A binder for this site on ATP synthase subunit delta from Helicobacter hepaticus has to deal with oily and charged surface side by side. The target's helices present L30, A33, L34, I42, I43 and F56, and a loop adds F47 and L48. Around them lie R38, E59 and several polar side chains, which give up favorable contacts with water when something covers them. The structures and binding outcomes described here all come from computation, not from measurement.

Target sequence: MFNIISKKYTQALVDSGSNLDETLSILKGLSLALKDKRNADIIASPFLSKTQKEQFLLESVGKVDMKLQNFFRLLAQSDRILLIPYISDELERRLLARKKEYAATLTAKESLDTKTLEKIQDSLAKKLGVKLSIKQRLSEVDGIKLSVEDLGIEVSFSKERFSNDLKHHILKAL

Starting nanobody: DVQLQASGGGSVQAGGSLRLSCVASQNIDNFLFMGWYRQVPGSQRERVALILGTYVTYAGSVEGRFTISRDNAKNSIYLQMNNLKPEDSAVYYCRAFGLGDYWGQGTQVTVSS

Folding the sequences together gives this model.
């Protein structure tokens, strides 16, 4: 249950455009405090108002951008402050995944040579900050399709502009 | 019903150090956080440092120079203030927040050029 809800909050953070490394550092600090049973019991107390819970969060994080402030206000208003440790774990897992190798599928009518595949792999990996392994699949589809399923990425483009133009088109599509 | 007694202020030259103390009249584990705020005349109180269990946070202007700590056996928190600057001059207040919100009387810190 908490896993599903925490993933939704984590997705909202990722979608916000906030600095995720800085956000993770803040969430990790709060998680240590909130894993203490005494603090968790105080936060869960019916005598602590939602306004006091919000004040606790905003005072604890200090000066952060408005999007992150609003995220903490939302957690306090929804009585979900105790999800912060789970949100922290999920965000960390996603940031670590960005630095891990992912499988990419390149679908085309004809096989591409190894040198061209290596150029695509290196350029996309650098753009995304991950390691990529590209697998080719042959298809009757005209043009070239590149997908990274675990990252939810899919792009299609014309074959005629393949080498440096392909890197440009991929970067523009992202 | 909770008393906070702040002490350790004084006058010091720039580059000097001071250590502030705040003693609570009850077990400091009863609070979500304790911390230090400061105020110059004509301004609002600003957060300097907070401690929540093992988690600490600082205002950007003091990070790296100030250290907050606590001693549960003495029901106390401390603020070690190093490399003091004239802009650190203020009345420093300790705060304890939880099911209540309590403030100490304040202690004056004056840093001369």
């Amino acid at each position: 249950m908490f896993n599903i809800i925490s993933k939704k909050y984590t997705q909202a953070l990722v979608d916000s455009g906030s600095n995720l490394d800085e956000t993770l550092s803040i969430l990790k600090g709060l998680s240590l405090a909130l894993k203490d049973k005494r603090n968790a019991d105080i936060i869960a107390s019916p005598f602590l108002s939602k306004t006091q819970k919000e004040q606790f969060l905003l005072e604890s994080v200090g000066k952060v951008d408005m999007k992150l402030q609003n995220f903490f206000r939302l957690l306090a208003q929804s009585d979900r402050i105790l999800l912060i440790p789970y949100i922290s774990d999920e965000l960390e897992r996603r940031l670590l995944a960005r630095k891990k190798e992912y499988a990419a599928t390149l679908t085309a009518k004809e096989s591409l040579d190894t040198k061209t595949l290596e150029k695509i792999q290196d350029s996309l990996a650098k753009k995304l900050g991950v390691k990529l392994s590209i697998k080719q699949r042959l298809s009757e589809v005209d043009g070239i399709k590149l997908s990274v399923e675990d990252l939810g990425i899919e792009v299609s483009f014309s074959k005629e502009r393949f080498s440096n133009d392909l890197k440009h088109h991929i970067l523009k599509a992202l | 019903d909770v008393q906070l007694q702040a002490s350790g202020g004084g006058s010091v030259q720039a580059g000097g150090s001071l250590r502030l103390s705040c003693v609570a009249s009850q077990n400091i584990d009863n609070f979500l956080f304790m911390g230090w705020y400061r105020q110059v005349p004509g301004s609002q109180r600003e957060r300097v440092a907070l401690i929540l269990g093992t988690y600490v946070t600082y205002a950007g202007s003091v990070e790296g120079r100030f250290t907050i700590s606590r001693d549960n056996a003495k029901n106390s928190i401390y603020l070690q203030m190093n490399n003091l600057k004239p802009e650190d001059s203020a009345v420093y207040y300790c705060r304890a927040f939880g099911l209540g919100d309590y403030w100490g009387q304040g202690t004056q810190v004056t840093v001369s050029s």

Residues are numbered sequentially along each chain, not by an antibody scheme. In the starting model, the nanobody's L32, F33, L52 and F97 surround target F56, while its Y37, R47 and R95 make polar contacts with target E59. Each mutant is compared with the parent sequence, meaning the best design up to that point, and every replacement is in the nanobody.

L99D, in CDR3, ranks far worse than the starting design. The leucine rests against F47 and L48 in the target's loop, and with aspartate there the model cannot place the nanobody reliably. A likely reason is that a carboxylate is costly to pull out of water, and these two nonpolar side chains offer it no compensation.

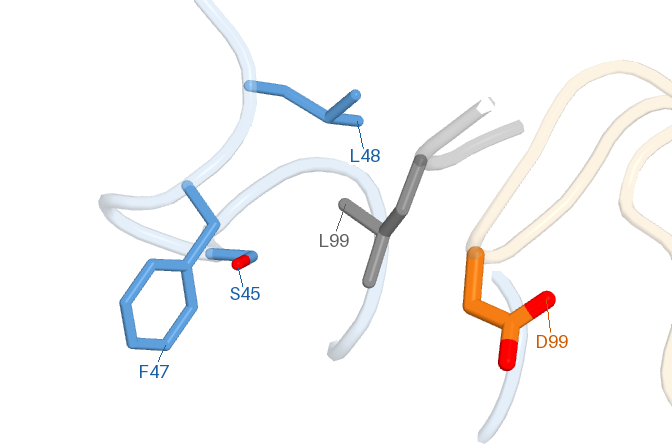
L99D beside target S45, F47 and L48, with the old side chain in gray, the new one in orange and target residues in blue. Only one of the repeated predictions is pictured each time, with dashes for its possible hydrogen bonds; the text follows the consensus of the predictions, so the two can differ.

The CDR2 double mutant L52S and T57Y is strongly disfavored by the calculation. In the parent sequence, L52 lies against target A33 and F56, and T57 only grazes target S60. The mutant has no dependable binding geometry. Serine may leave a hydrophobic surface uncovered, or tyrosine may be too bulky, but the pair does not separate these possibilities.

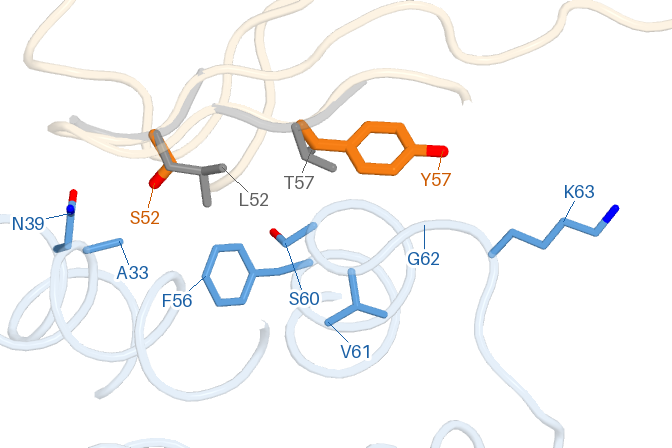
L52S and T57Y laid onto the parent pose, with target A33, N39, F56, S60, V61, G62 and K63.

G100N is predicted to bind better, and it becomes the parent sequence. Neither the glycine nor the asparagine at this CDR3 position keeps a steady contact with the target, so direct contacts do not explain the gain. One possibility is that replacing a flexible glycine steadies the loop carrying the nanobody's F97 and L99.

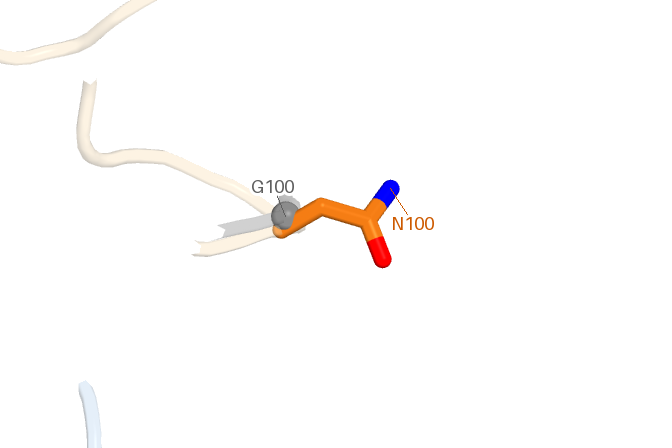
G100N, with no target residue near enough to be drawn.

The predicted effect of L32V together with L99P is large and negative. In CDR1, the nanobody's L32 reaches target N39, I42, I43 and F56, whereas the shorter valine keeps only I42 and picks up L48. Proline at 99 retains the backbone hydrogen bond that the parent makes to target Q52, but gives up the contacts with F47 and L48. CDR2 contacts also rearrange, including a new hydrogen bond from the nanobody's T54 to target D36. Both replacements remove nonpolar contacts, and either could be responsible for the loss.

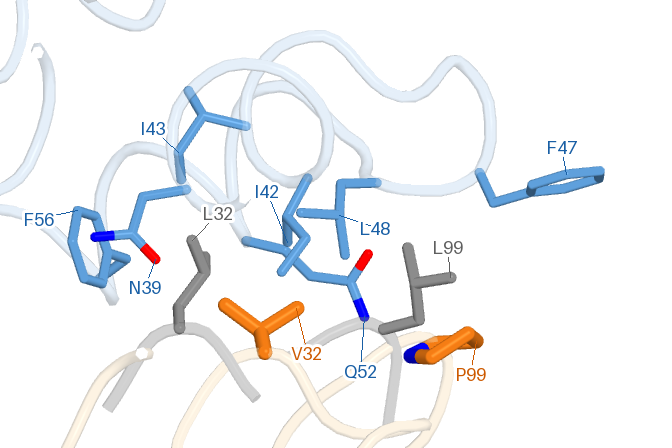
L32V and L99P with target N39, I42, I43, F47, L48, Q52 and F56.

R95Y, in CDR3, is far inferior by the score. The arginine forms a salt bridge with target E59, and the tyrosine mutant finds no reliable position on the target. Tyrosine can donate a hydrogen bond but has no positive charge. That probably matters here, because the nanobody's F33 and L50 crowd the glutamate, and a partly buried charge benefits from an opposite charge nearby.

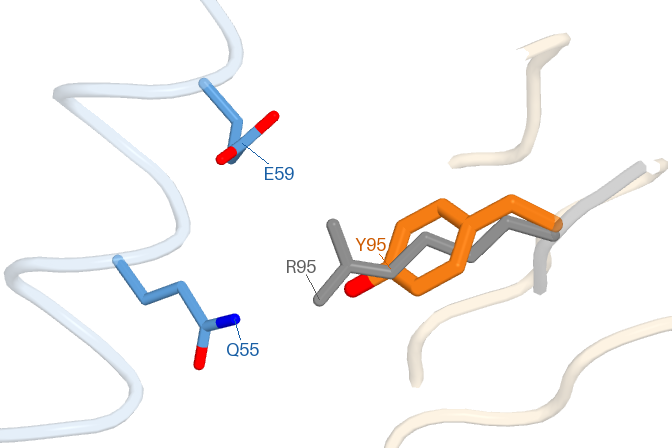
R95Y laid onto the parent pose, with target Q55 and E59.

Combining T54V and Y55L in CDR2 gives a mutant that ranks much worse. T54 just brushes the target's L32, while Y55 covers target G29 and L30 and hydrogen bonds to the backbone of S60. The mutant's placement is too uncertain to read contacts from. Leucine has neither the flat ring nor the hydroxyl of tyrosine, which makes it the more obvious suspect, although the valine may contribute.

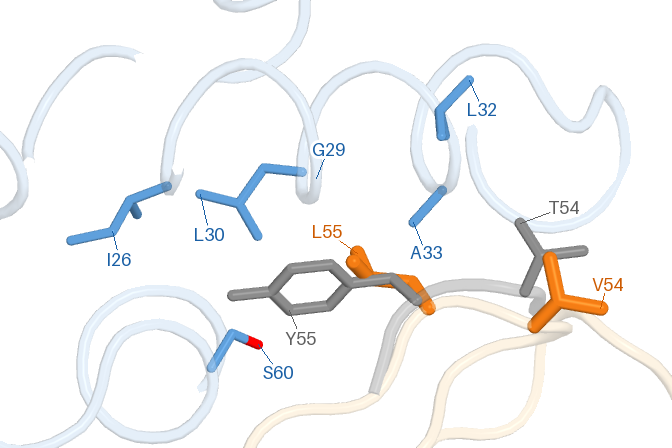
T54V and Y55L laid onto the parent pose, with target I26, G29, L30, L32, A33 and S60.

With F97D, the nanobody is predicted to bind far worse. This CDR3 phenylalanine sits against target Q52, Q55 and F56, and the model no longer settles on a complex once it is replaced. Aspartate removes a broad nonpolar surface and brings a negative charge near target E59, and both changes are plausibly harmful.

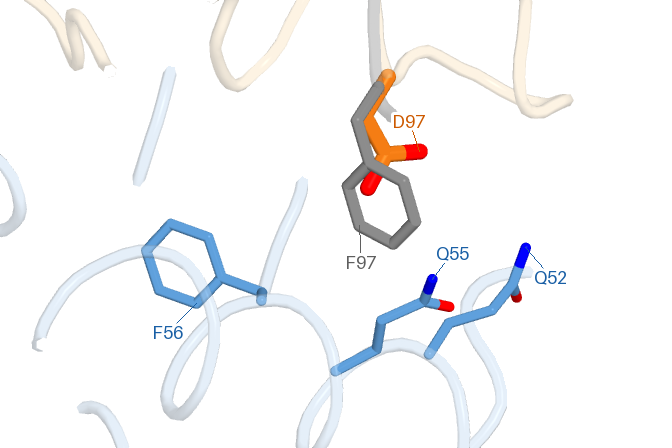
F97D laid onto the parent pose, with target Q52, Q55 and F56.

L99Q ranks worse. Glutamine preserves the backbone hydrogen bond to target Q52, but loses leucine's contacts with F47 and L48. Farther away, the nanobody's D29 loses its salt bridge with target R38, and its R70 comes close to that same positive charge. A neutral amide seems less disruptive at 99 than aspartate, yet still a poor match for the hydrophobic loop.

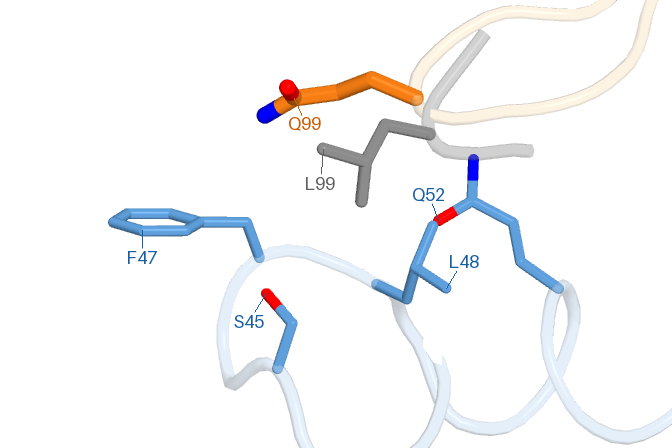
L99Q with target S45, F47, L48 and Q52.

The calculation heavily disfavors Y55H. Tyrosine's contacts with target G29 and L30 and its hydrogen bond to the S60 backbone give way to a complex the model cannot define with confidence. Histidine is also aromatic and can form hydrogen bonds, but it is shorter and more polar. This single replacement suggests that the position depends on tyrosine's reach and surface, and that a ring alone is insufficient.

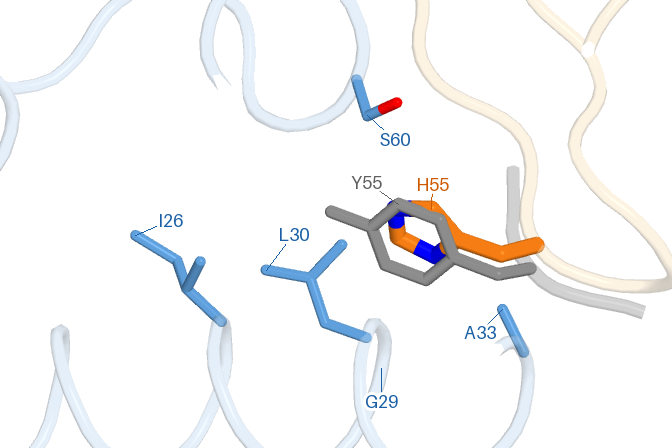
Y55H with target I26, G29, L30, A33 and S60.

G98H has a strongly negative predicted effect. The CDR3 glycine makes only glancing contact with target L48 and Q52, and the histidine mutant yields no trustworthy pose. Those faint contacts hardly account for so large a loss. Glycine may permit a backbone shape, or a close approach, that the flanking F97 and L99 need.

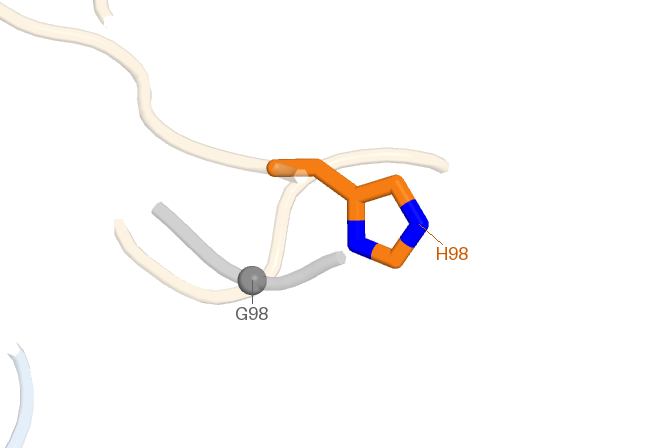
G98H, with no target residue close enough to appear.

L52F is far superior by the score and is carried forward. Leucine touches target A33 and F56, and phenylalanine keeps both while extending to L30, L34 and N39. The larger ring appears to fill a mostly hydrophobic recess that leucine only partly occupies. Its neighbors adjust: the nanobody's L32 loses contact with target N39, L50 gains contact with target S60, and T57 takes over from Y55 in hydrogen bonding to the S60 backbone.

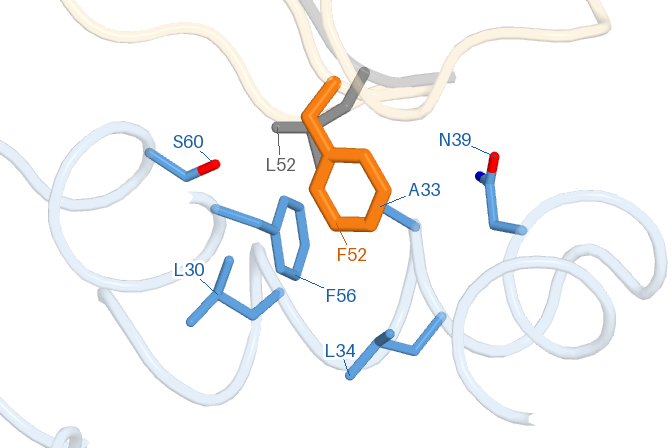
L52F with target L30, A33, L34, N39, F56 and S60.

Against this new parent sequence, L99H ranks far worse. Histidine holds on to target F47 and the backbone hydrogen bond to Q52, but loses L48. The bond to the target's S60 backbone also passes from T57 back to Y55. These shifts look modest for the size of the drop, though the result fits the pattern of polar side chains doing poorly at 99.

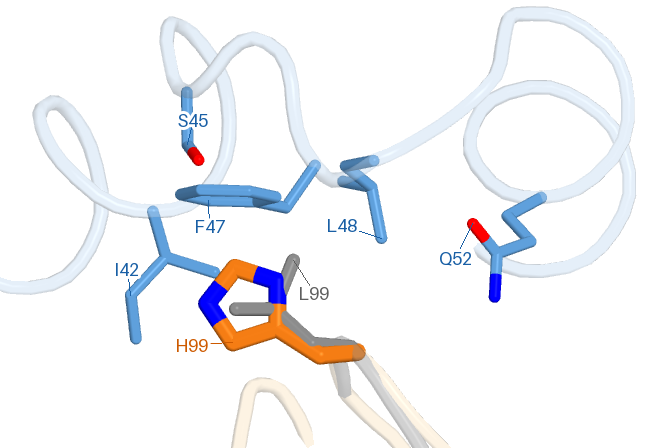
L99H with target I42, S45, F47, L48 and Q52.

T57N with L99I is favored by the calculation, and both replacements enter the parent sequence. Asparagine keeps threonine's hydrogen bond to the backbone of target S60 and also nestles against that residue, while the nanobody's Y55 regains its own bond there. Isoleucine maintains leucine's contacts with target F47, L48 and Q52. The new contacts are around S60, but neither replacement is tested alone, so the credit cannot be assigned.

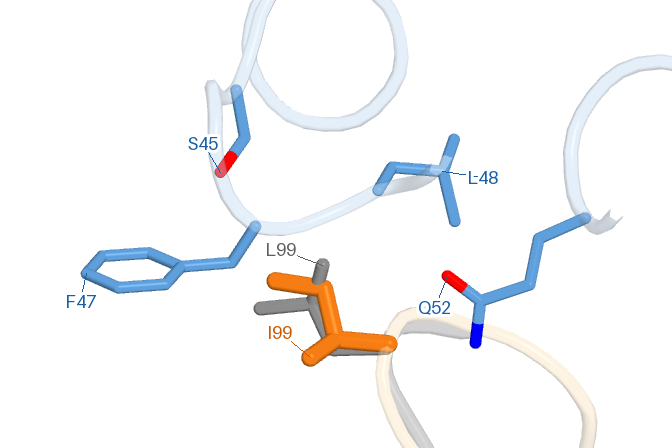
The L99I replacement with target S45, F47, L48 and Q52.

The mutant carrying F52I and N57Y is predicted to bind much worse. It gives up the ring that spans target L30, A33, L34, N39 and F56, along with the asparagine at target S60, and no convincing arrangement emerges. Both mutants with tyrosine at 57 fare badly, but both also shrink residue 52, so the tyrosine cannot be singled out.

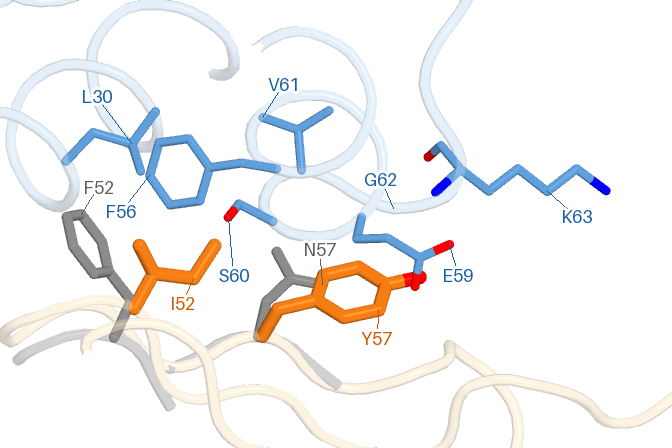
F52I and N57Y laid onto the parent pose, with target L30, F56, E59, S60, V61, G62 and K63.

D29G plus D101G ranks about the same, and the parent sequence stays. In CDR1, the D29 salt bridge with target R38 is exchanged for a backbone hydrogen bond to that residue. In CDR3, position 101 loses a marginal contact with target Q55. The nanobody's N57 also trades its close fit against target S60 for a hydrogen bond to the V61 backbone. The R38 salt bridge seems dispensable, perhaps because water competes for it, although the two replacements could offset each other.

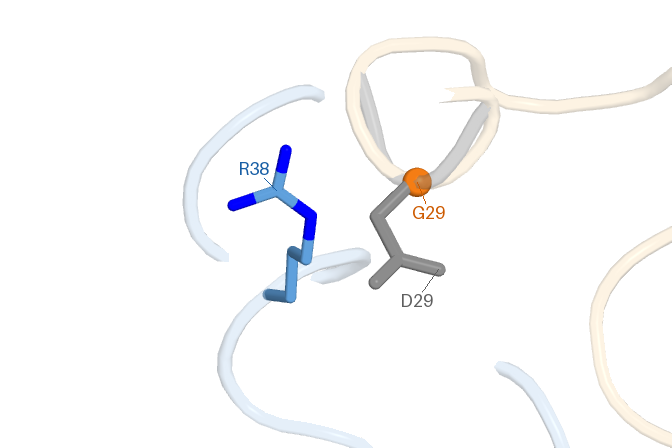
The D29G replacement with target R38.

F52V is inferior by the score. Valine reaches only target A33 and F56, as the original leucine does, leaving L30, L34 and N39 behind. The nanobody's L32 recovers its contact with N39, evidently without making up the difference. This supports the inference that position 52 needs size as well as hydrophobicity.

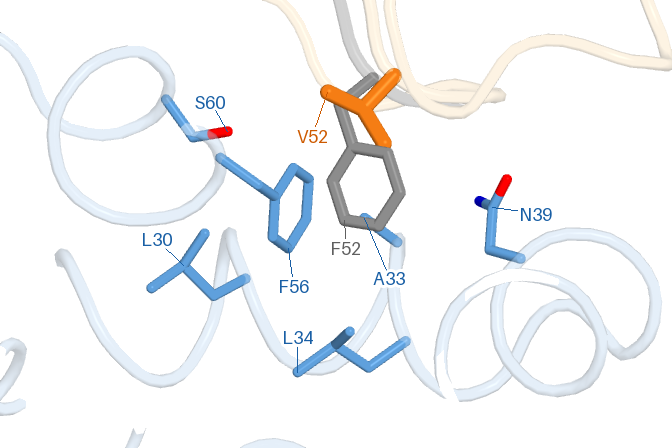
F52V with target L30, A33, L34, N39, F56 and S60.

For L50A the predicted effect is roughly neutral, and the replacement is not kept. This CDR2 leucine leans on target E59 and S60, whereas alanine scarcely reaches E59. The nanobody's R47 switches from a hydrogen bond with the E59 backbone to a salt bridge with its side chain, and F52 gains contact with S60 as Y55 and N57 each lose an interaction there. Such compensation may explain why the smaller residue is tolerated.

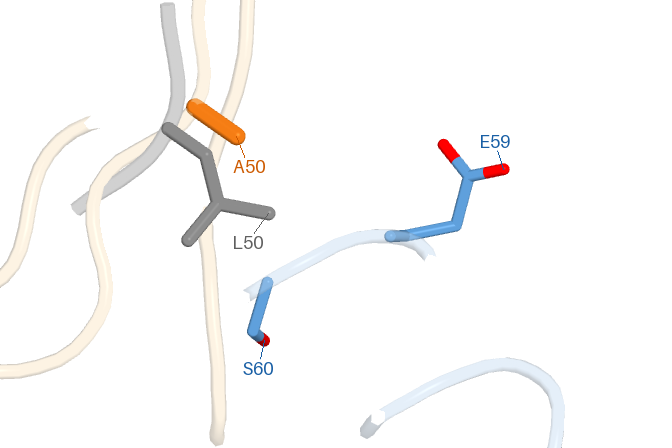
L50A with target E59 and S60.

G98P ranks far worse. Proline makes firmer contact with target L48 than glycine does, but the neighboring I99 loses its hold on both F47 and L48. Proline's constrained backbone probably reshapes CDR3. Together with the histidine result, this suggests that glycine's value at 98 lies in letting its neighbors fit.

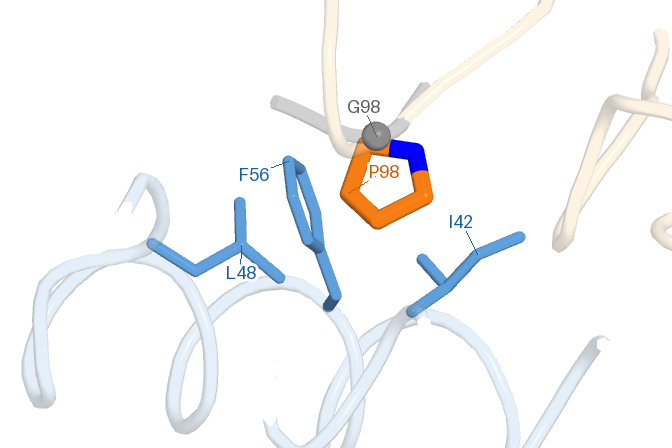
G98P with target I42, L48 and F56.

The best design overall carries L52F, T57N, L99I and G100N. It ranks far better than the start, and its interface is predicted with confidence.

Final nanobody: DVQLQASGGGSVQAGGSLRLSCVASQNIDNFLFMGWYRQVPGSQRERVALIFGTYVNYAGSVEGRFTISRDNAKNSIYLQMNNLKPEDSAVYYCRAFGINDYWGQGTQVTVSS

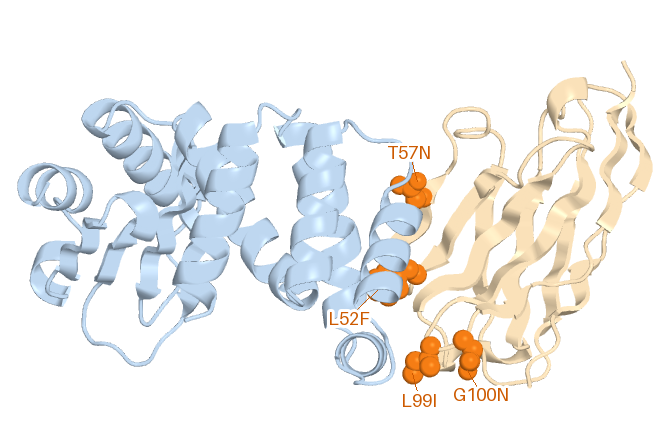
The final complex, with the target in pale blue, the nanobody in pale orange and the side chains that differ from the start as orange spheres.

For this target, the predictions favor a hydrophobic core around its F56, with polar partners at its E59 and S60. On the nanobody, that means a large aromatic side chain at 52, phenylalanine at 97, and leucine or isoleucine at 99 to meet target F47 and L48. L32 and F33 complete the core, though neither is tested alone. The calculation also favors R95 opposite target E59, where Y37 and R47 add hydrogen bonds, and tyrosine at 55 with a small polar residue at 57 near the target's S60 backbone. In CDR3 it prefers glycine at 98 and, for less clear reasons, asparagine at 100.

The nanobody's positions 29, 50 and 101 appear more forgiving. The changes that the predictions argue against are polar or charged side chains at 99, aspartate at 97, a smaller residue at 52, histidine at 55, loss of the arginine at 95, and a bulky or rigid residue at 98.